User: The target is a bacterial GIY-YIG domain-containing protein: MKCYYTYIITNRKSGTIYTGMTNDLAVRIYQHKQKLVPGFSKKYNLNKLVWFEEHRTPQDAIDREKQIKGWKRYKKIALIEEMNPQWMDLYKGLF

The starting binder is an antibody Fv: VH: QVQLVQSGAEVKKPGASVKVSCKASGYTFTDYLIHWVRQAPGQGLEWMGYIFPGDDDIKYNEKFRGKATMTSDTSASTAYMELSSLRSDDTAVYYCARTSPYNDYLGYWGQGTTVTVSS VL: DIVMTQSPSTLSASVGDRVTITCKASQDIGDVLAWYQQKPGKAPKLLISDAKYLESGVPSRFSGSGSGTEFTLTISSLQPDDFATYFCQQAYSEVDTFGQGTKLEIK

Backbone model:
């Protein structure tokens, strides 16, 4: 059974944040850390995984990504801190 | 190529209402917040609130609660702000603005709508 | 609400001058601050995001710095096109607030 993910990456605690979705979270975050994902996240060196959510369908992950992208920053921060109040990089926990 | 085009200038008498429109193009309307900002003559910028067309999340500056009503029409890619019970001190330019792609700052602005309230 | 206080309110300067505008927040807002330029009769234009990052198309003579409660906008060599009103804005909280503005006038 395939899983799909909505995720948030940053450069530091309370820093710039970026919302994305993927079908392979560990691979996608590795790509961010290696600057292999072109665009905004590469430009601002966003490579620390601070939040993610698993979905059973790609459409649910896409819908959640769009919803979160549109939120005011404070609401995104609240979502992150509910799961990850210290803004730890969650990448290593994926293994 | 993101554009926000606002409705034209309005002259109103005290006690009337006005509805300002903000037609968005060049992006998916439901993906971004629309903010409303006013500027009274010779004054600074004053944030009025935002609407998220994607889920109808609305936040008002408390100063404008009850004065302003924000709505959106996703089929027309248009945001609206209605001001009720107009007073002379509601005379201002009203801007709609969309957030930048990756932050909450206002990267795209409408041209402004002048609302003049006079007796 | 987070109060944003700009100084000075009006600044007179000549072409070629280095100018600095200050914005103070009533509480720690990290670096969640933007700077805008507004010319008469025009909508504001976003210049700087997250205290220090220039928006696309903004000349390199503009720079921003600061974090926490104190922020600066600097124009290293003032050009005729730079005479305008400048606003800071915090987007840290649910409620946005702008500074009162700084009018940069030709001397």
């Amino acid at each position: 059974m395939k899983c799909y993910y909505t995720y948030i990456i940053t450069n530091r605690k309370s820093g710039t944040i970026y919302t994305g979705m993927t079908n392979d979270l560990a691979v996608r975050i590795y790509q961010h850390k290696q600057k292999l994902v072109p665009g905004f996240s590469k430009k601002y060196n966003l490579n620390k995984l601070v939040w993610f959510e698993e979905h059973r369908t790609p459409q649910d992950a896409i819908d959640r990504e769009k919803q979160i992208k549109g939120w005011k920053r404070y609401k995104k921060i609240a979502l992150i801190e509910e799961m990850n109040p210290q803004w730890m990089d969650l990448y290593k926990g994926l293994f | 190529q993101v554009q926000l085009v606002q409705s034209g200038a309005e002259v109103k008498k005290p006690g009337a209402s006005v509805k300002v429109s903000c037609k968005a193009s060049g992006y998916t309307f439901t993906d971004y917040l629309i903010h409303w900002v006013r500027q009274a003559p010779g004054q600074g910028l004053e944030w009025m609130g935002y609407i998220f067309p994607g889920d109808d999340d609305i936040k008002y500056n408390e100063k404008f609660r009850g004065k302003a009503t924000m709505t959106s029409d996703t089929s027309a890619s248009t945001a609206y702000m209605e001001l009720s019970s107009l007073r002379s001190d509601d005379t201002a330019v009203y801007y709609c603005a969309r957030t930048s792609p990756y932050n909450d700052y206002l990267g795209y602005w409408g041209q402004g709508t002048t609302v003049t309230v006079s007796s | 609400d987070i109060v944003m206080t700009q100084s000075p309110s009006t600044l007179s300067a000549s072409v070629g001058d280095r100018v600095t505008i200050t914005c103070k927040a009533s509480q720690d807002i990290g670096d969640v601050l933007a700077w805008y330029q507004q010319k008469p009769g025009k909508a504001p234009k976003l210049l700087i995001s997250d205290a220090k990052y220039l928006e696309s198309g903004v000349p390199s003579r503009f720079s921003g710095s600061g974090s926490g409660t104190e922020f600066t906008l600097t124009i290293s060599s003032l050009q005729p096109d730079d005479f305008a009103t400048y606003f800071c804005q915090q987007a840290y909280s649910e409620v946005d607030t702008f500074g009162q503005g700084t009018k940069l006038e030709i001397k």

Where does it sit?

Advisor: It covers a basic patch of the target around the loop residue Lys72 and the helical Arg73, Tyr74 and Lys75, and extends to Arg12, Thr16, Tyr18, Phe40 and Tyr44. Binder residues carry H: or L: for the heavy or light chain, each numbered sequentially, while target residues have no prefix. All structures and binding effects here are model predictions, so experiments might disagree.

User: The starting design is our reference until a variant outranks it. What does L:E94Y do?

Advisor: L:Glu94, in CDR-L3, lies against Tyr74 and hydrogen-bonds to it. With tyrosine, the design ranks about the same, so the reference stays. The ring keeps the packing without the hydrogen bond, and L:Lys52 comes near the like-charged Arg12. That hydrogen bond appears dispensable.

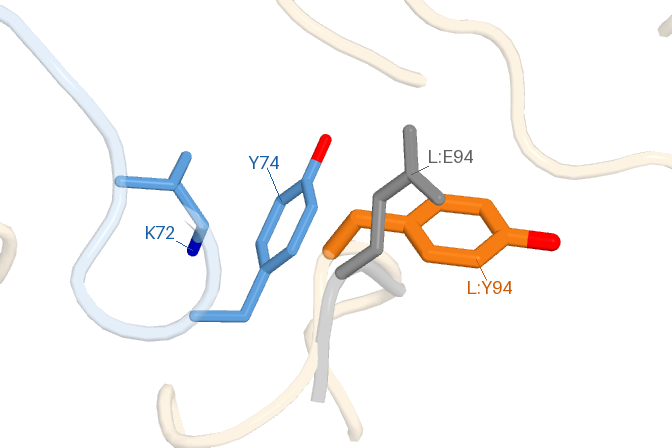
L:E94Y is shown with the old side chain gray, the new one orange, and target residues Lys72 and Tyr74 blue. Here and below, any dashes link polar atoms that lie close in one sampled model; the text follows the consensus of the predictions, so the two can differ.

User: What about H:D104G with L:Y53L?

Advisor: H:Asp104, in CDR-H3, rests against Lys72 and Arg73, forming a salt bridge with the lysine and a hydrogen bond to the arginine's backbone. L:Tyr53, in CDR-L2, contacts Tyr44. Predicted affinity is far lower, and no reliable binding arrangement emerges. Glycine cannot supply the aspartate's charge, a plausible cause, though this trial does not separate the mutations.

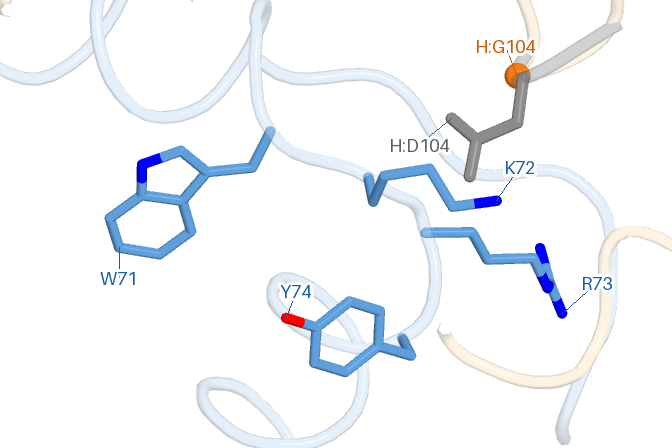
H:D104G is overlaid on the reference pose beside Trp71, Lys72, Arg73 and Tyr74.

User: And H:D104S alone?

Advisor: This replaces the same partner of Lys72 and Arg73 while leaving L:Tyr53 in place. It ranks far lower, and the binder's placement is uncertain. Serine can form hydrogen bonds but is shorter and neutral, which suggests that a hydroxyl cannot substitute for the carboxylate.

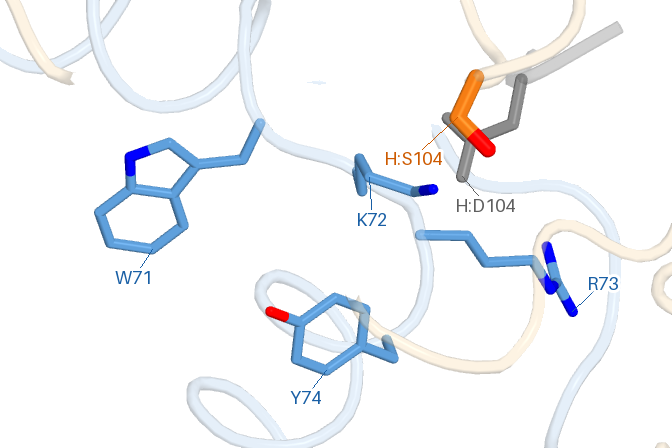
H:D104S appears with the target stretch from Trp71 to Tyr74.

User: How does L:D31W fare?

Advisor: L:Asp31, in CDR-L1, forms a salt bridge with Arg12 in a target loop. Tryptophan gives much lower predicted affinity, with no dependable structure to inspect. The lost charge pair, the added bulk or both could be responsible.

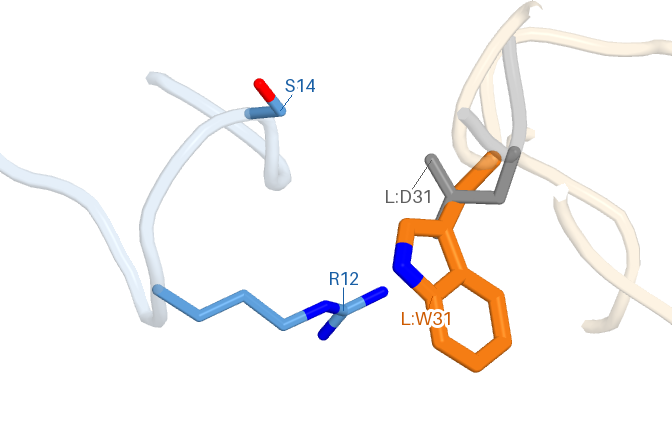
L:D31W is drawn next to Arg12 and Ser14.

User: What happens with H:D104Q?

Advisor: The aspartate that pairs with Lys72 becomes a longer, neutral amide. The variant ranks far lower, and its contacts cannot be assigned with confidence. As with serine, polarity alone seems insufficient at this position.

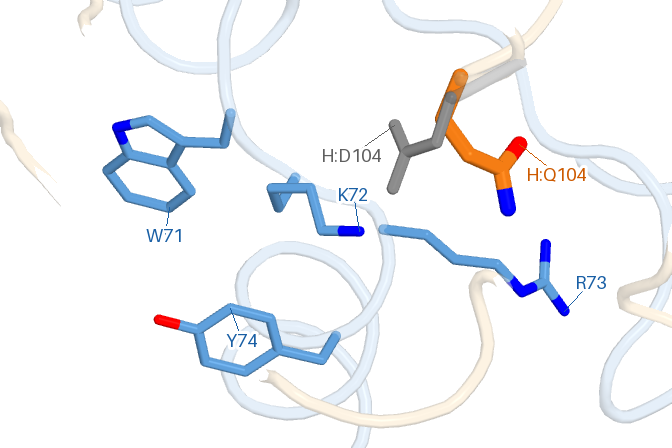
H:D104Q is laid onto the reference pose near Trp71, Lys72, Arg73 and Tyr74.

User: How about combining L:D50E and L:S93P?

Advisor: L:Asp50, in CDR-L2, hydrogen-bonds to Thr16, and the backbone of L:Ser93, in CDR-L3, bonds to Lys72. Predicted affinity is essentially unchanged, so neither mutation is kept. The binder shifts, with L:Glu50 bonding to both the side chain and backbone of Thr16, and L:Pro93 meeting Tyr74 through packing and a backbone hydrogen bond. H:Asp55 gains a salt bridge to Lys75, while L:Glu94 loses its bond to Tyr74. These look like alternative contacts of similar worth.

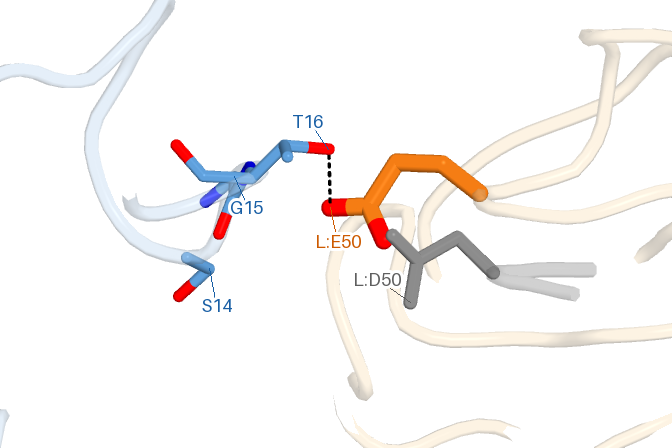
L:D50E is shown beside Ser14, Gly15 and Thr16.

User: What does L:E94P give?

Advisor: It replaces the glutamate that touches and hydrogen-bonds to Tyr74. This design ranks higher and becomes the reference. Proline keeps only the packing. Since tyrosine also packs there and removes the charge without a gain, the benefit may come from proline restraining CDR-L3 in a suitable shape.

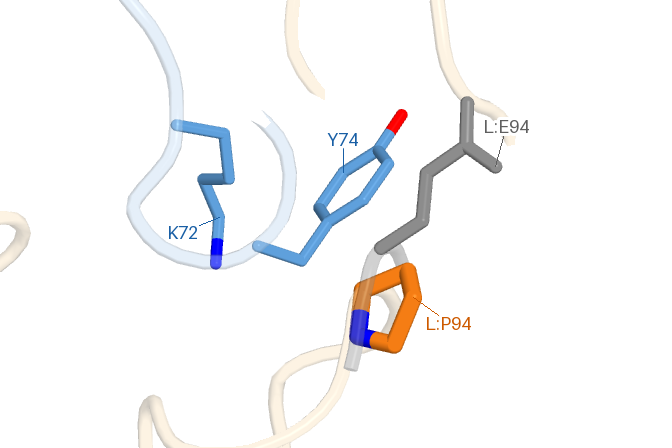
L:E94P appears alongside Lys72 and Tyr74.

User: With L:Pro94 in place, what does H:L33D do?

Advisor: H:Leu33, in CDR-H1, leans on Lys72. Predicted affinity is far lower with aspartate, and the complex has no well-defined geometry. An acid near a lysine may look attractive, but this spot possibly faces the lysine's hydrocarbon stem, where burying a charge would be costly.

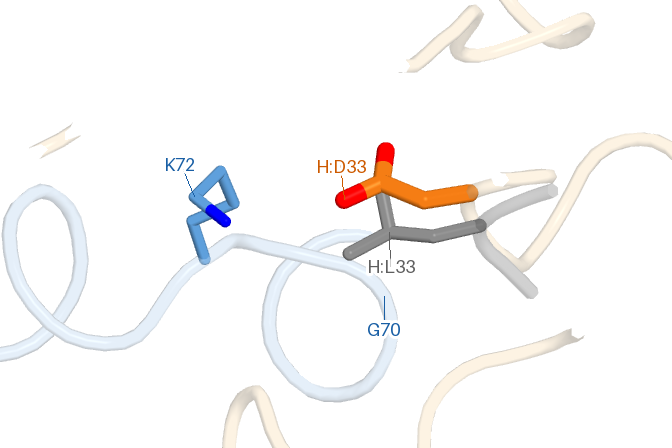
H:L33D is drawn with Gly70 and Lys72.

User: And H:L33V?

Advisor: Here the leucine against Lys72 becomes a smaller hydrophobic residue. The design ranks far lower, again without a trustworthy placement. Hydrophobicity alone is apparently not enough, and in this background the leucine's reach or shape may matter.

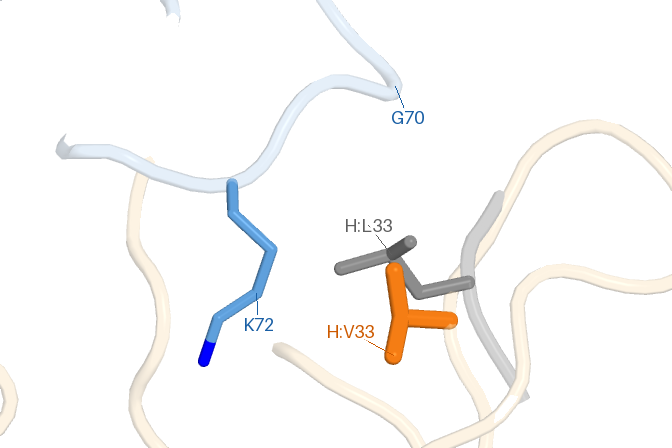
H:L33V is seen near Gly70 and Lys72.

User: What comes of H:H35Q together with H:Y50D?

Advisor: H:His35, in CDR-H1, only grazes Lys72. H:Tyr50, in CDR-H2, lies against that lysine and, in the current reference, hydrogen-bonds to Tyr74. The pair has much lower predicted affinity and yields no reliable contacts. Losing the aromatic wall beside Lys72 could explain it, but either mutation may contribute.

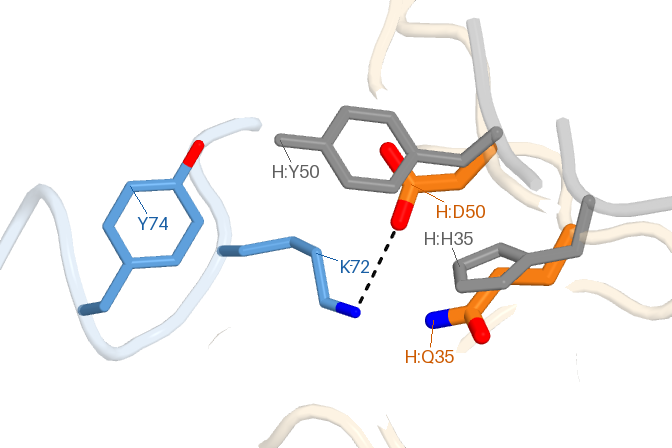
H:Y50D and H:H35Q are shown with Lys72 and Tyr74.

User: What about H:Y50Q by itself?

Advisor: This changes the tyrosine touching Lys72 and Tyr74 while retaining H:His35. It ranks far lower, and how it would dock is unclear. A flexible amide probably cannot reproduce a flat ring that both supports the lysine and positions a hydroxyl.

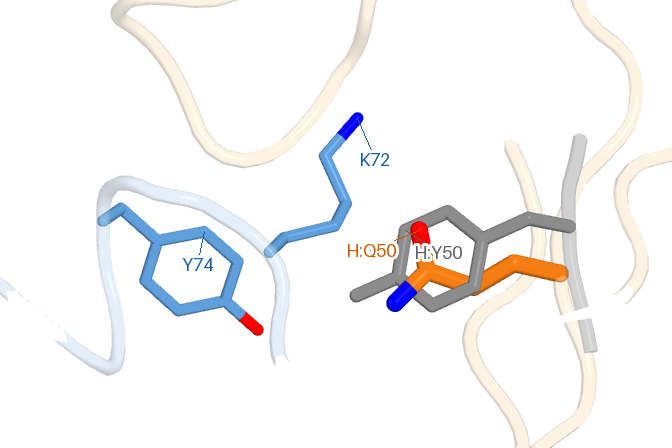
H:Y50Q appears next to Lys72 and Tyr74.

User: How do H:L33T and H:G54R do together?

Advisor: H:Leu33 contacts Lys72, whereas H:Gly54, in CDR-H2, has no consistent target partner. Predicted affinity is higher, and both mutations enter the reference. H:Arg54 lies along the helical Lys66 and Gln67, while H:Thr33 just brushes Gly70. H:Tyr50 adds packing against Tyr74 and H:Asp57 against Lys75, though the hydrogen bonds from L:Asp50 to Thr16 and L:Ser93 to Lys72 disappear. The arginine's reach onto fresh surface may supply the gain, particularly as threonine resembles the unfavorable valine in shape, but neither mutation is tested alone.

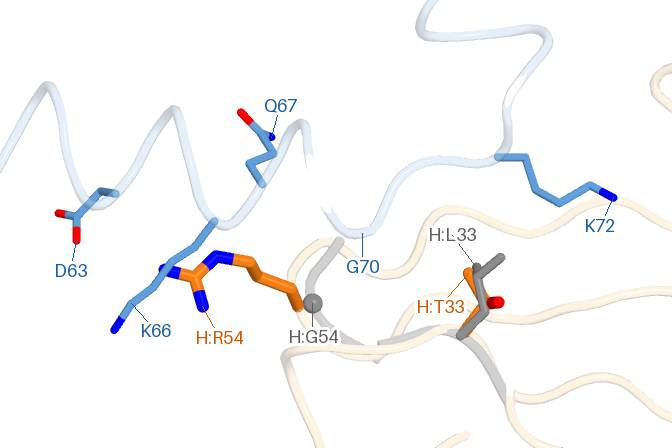
H:G54R and H:L33T are drawn among Asp63, Lys66, Gln67, Gly70 and Lys72.

User: What is the effect of L:A91T?

Advisor: L:Ala91, in CDR-L3, makes marginal contact with Arg73. The threonine variant ranks higher and is the new reference. It touches Lys72 and Arg73 only lightly, but elsewhere H:Lys59 meets Tyr74, L:Asp31 forms a backbone hydrogen bond with Ser14, and L:Asp50 regains Thr16. Its own contacts explain little, so the effect may be indirect, perhaps through settling neighboring loops.

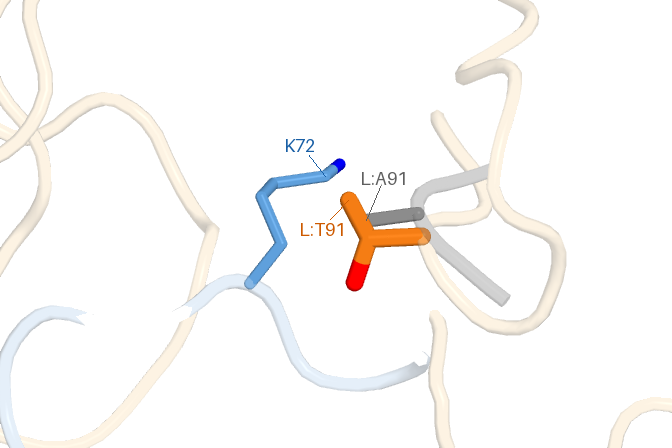
L:A91T is shown near Lys72.

User: How does H:D104A fare in this background?

Advisor: It trims the aspartate that engages Lys72 and the Arg73 backbone down to a methyl side chain. Predicted affinity is far lower, with no convincing bound arrangement. The contacts added elsewhere apparently cannot make up for this carboxylate.

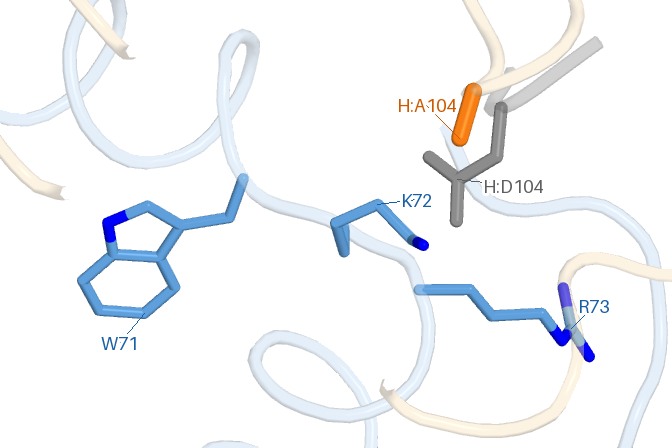
H:D104A appears beside Trp71, Lys72 and Arg73.

User: And H:S100V?

Advisor: H:Ser100, in CDR-H3, makes no lasting contact with the target. The ranking hardly moves, so serine stays. Valine also finds no partner. H:Tyr102 gains contact with Lys69, H:Arg54 nears the like charge of Lys66, and light-chain hydrogen bonds to Arg12, Ser14 and Thr16 are lost. These changes may offset each other or simply matter little.

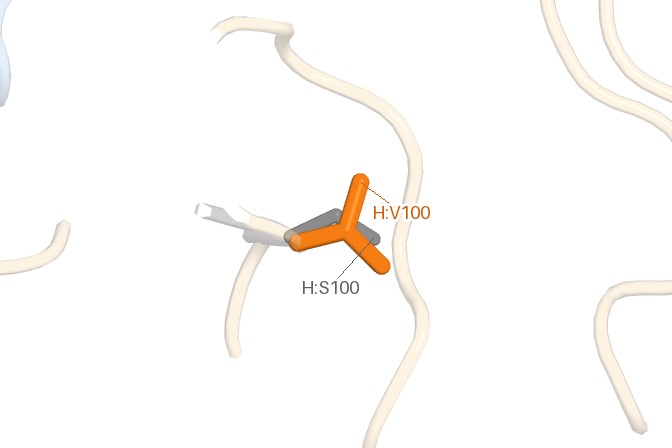
H:S100V is shown with no target residue close enough to draw.

User: What does H:Y102G do?

Advisor: H:Tyr102, in CDR-H3, nestles against Tyr18 on a strand and Phe40 on a helix. With glycine, the design ranks lower. Only faint contacts with Ile17 and Phe40 remain there, and H:Lys59 leaves Tyr74 as hydrogen bonds to Arg12 and Ser14 go. The likely cost is leaving an aromatic patch uncovered, possibly with a looser loop as well.

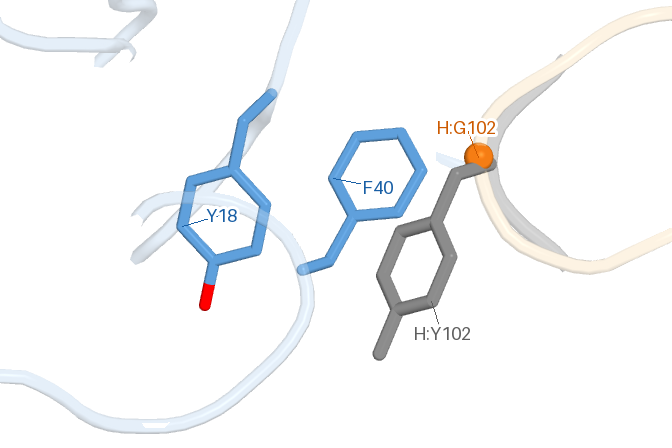
H:Y102G is drawn with Tyr18 and Phe40.

User: What about H:F52L with L:T91S?

Advisor: In the reference, H:Phe52 of CDR-H2 covers Gly70 and Trp71, and L:Thr91 skims Lys72 and Arg73. Predicted affinity is lower for this pair. H:Leu52 scarcely reaches Gly70, and neighboring CDR-H2 residues lose packing against Gln67, Tyr74 and Lys75. L:Ser91 does hydrogen-bond to Lys72, and H:Asp104 and L:Asp50 gain salt bridges to Arg73. The lost packing seems to outweigh these polar gains, although the blame cannot be assigned to one mutation.

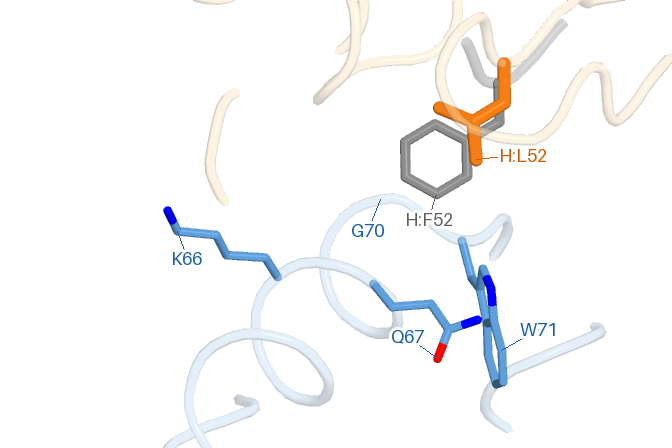
H:F52L appears with Lys66, Gln67, Gly70 and Trp71.

User: And H:D104Y with L:Y53I?

Advisor: These replace the aspartate at Lys72 and Arg73 and the tyrosine at Tyr44. The variant ranks far lower. H:Tyr104 contacts Ile17, Arg73 and Lys76 and hydrogen-bonds to Arg73, while L:Ile53 touches Thr16 and Tyr44. Lys72 gains hydrogen bonds from L:Thr91 and the L:Pro94 backbone but loses its salt bridge to H:Asp104, and H:Tyr102 leaves Tyr18. The missing carboxylate is the likeliest cause, given the other substitutions there, though L:Y53I may contribute.

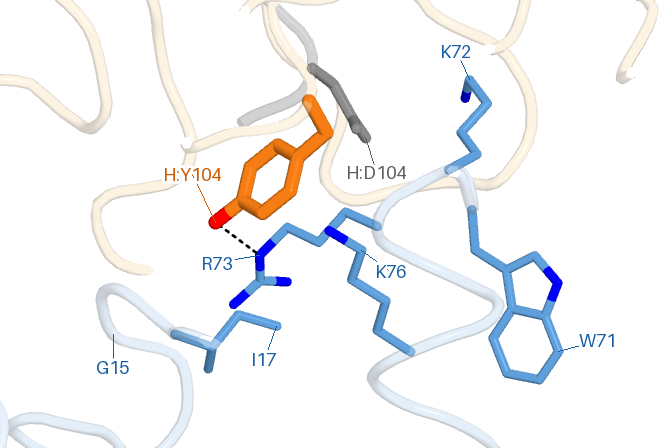
H:D104Y is shown amid Gly15, Ile17, Trp71, Lys72, Arg73 and Lys76.

User: Which design ranks highest overall?

Advisor: The one carrying H:L33T, H:G54R, L:A91T and L:E94P ranks far higher than the start and has a confidently predicted interface. Its sequence is: VH: QVQLVQSGAEVKKPGASVKVSCKASGYTFTDYTIHWVRQAPGQGLEWMGYIFPRDDDIKYNEKFRGKATMTSDTSASTAYMELSSLRSDDTAVYYCARTSPYNDYLGYWGQGTTVTVSS VL: DIVMTQSPSTLSASVGDRVTITCKASQDIGDVLAWYQQKPGKAPKLLISDAKYLESGVPSRFSGSGSGTEFTLTISSLQPDDFATYFCQQTYSPVDTFGQGTKLEIK

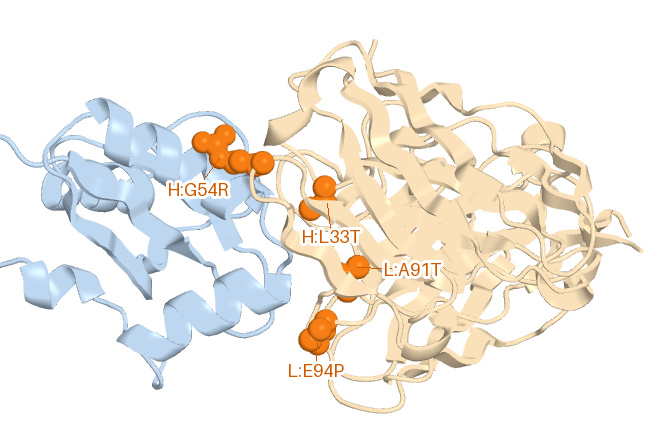
The whole complex has the target in pale blue and the binder in pale orange, with side chains that differ from the start as orange spheres.

User: What does this target want from a binder?

Advisor: The predictions favor surrounding Lys72 with acids and rings: H:Asp104 and L:Asp96 pair with its charge, while H:Tyr50 and H:His35 pack against it. The case for H:Asp104 is strongest, since every variant lacking it ranks far lower. Other basic residues also meet acids, with L:Asp31 at Arg12 and the untested H:Asp57 at Lys75.

Around that center, they favor aromatic side chains, with H:Tyr102 against Tyr18 and Phe40, and probably H:Phe52 over Gly70 and Trp71. L:Pro94 beside Tyr74 and L:Thr91 each raise predicted affinity. So does the pairing of H:Thr33 with H:Arg54, which reaches the backbone of Asp63 in the final model.

They argue against removing the acids at H:Asp104 or L:Asp31, stripping the rings from H:Tyr50 or H:Tyr102, or changing H:Leu33 alone to valine or aspartate. Extra polar contacts elsewhere do not reliably improve the ranking, especially when they come at the expense of existing packing.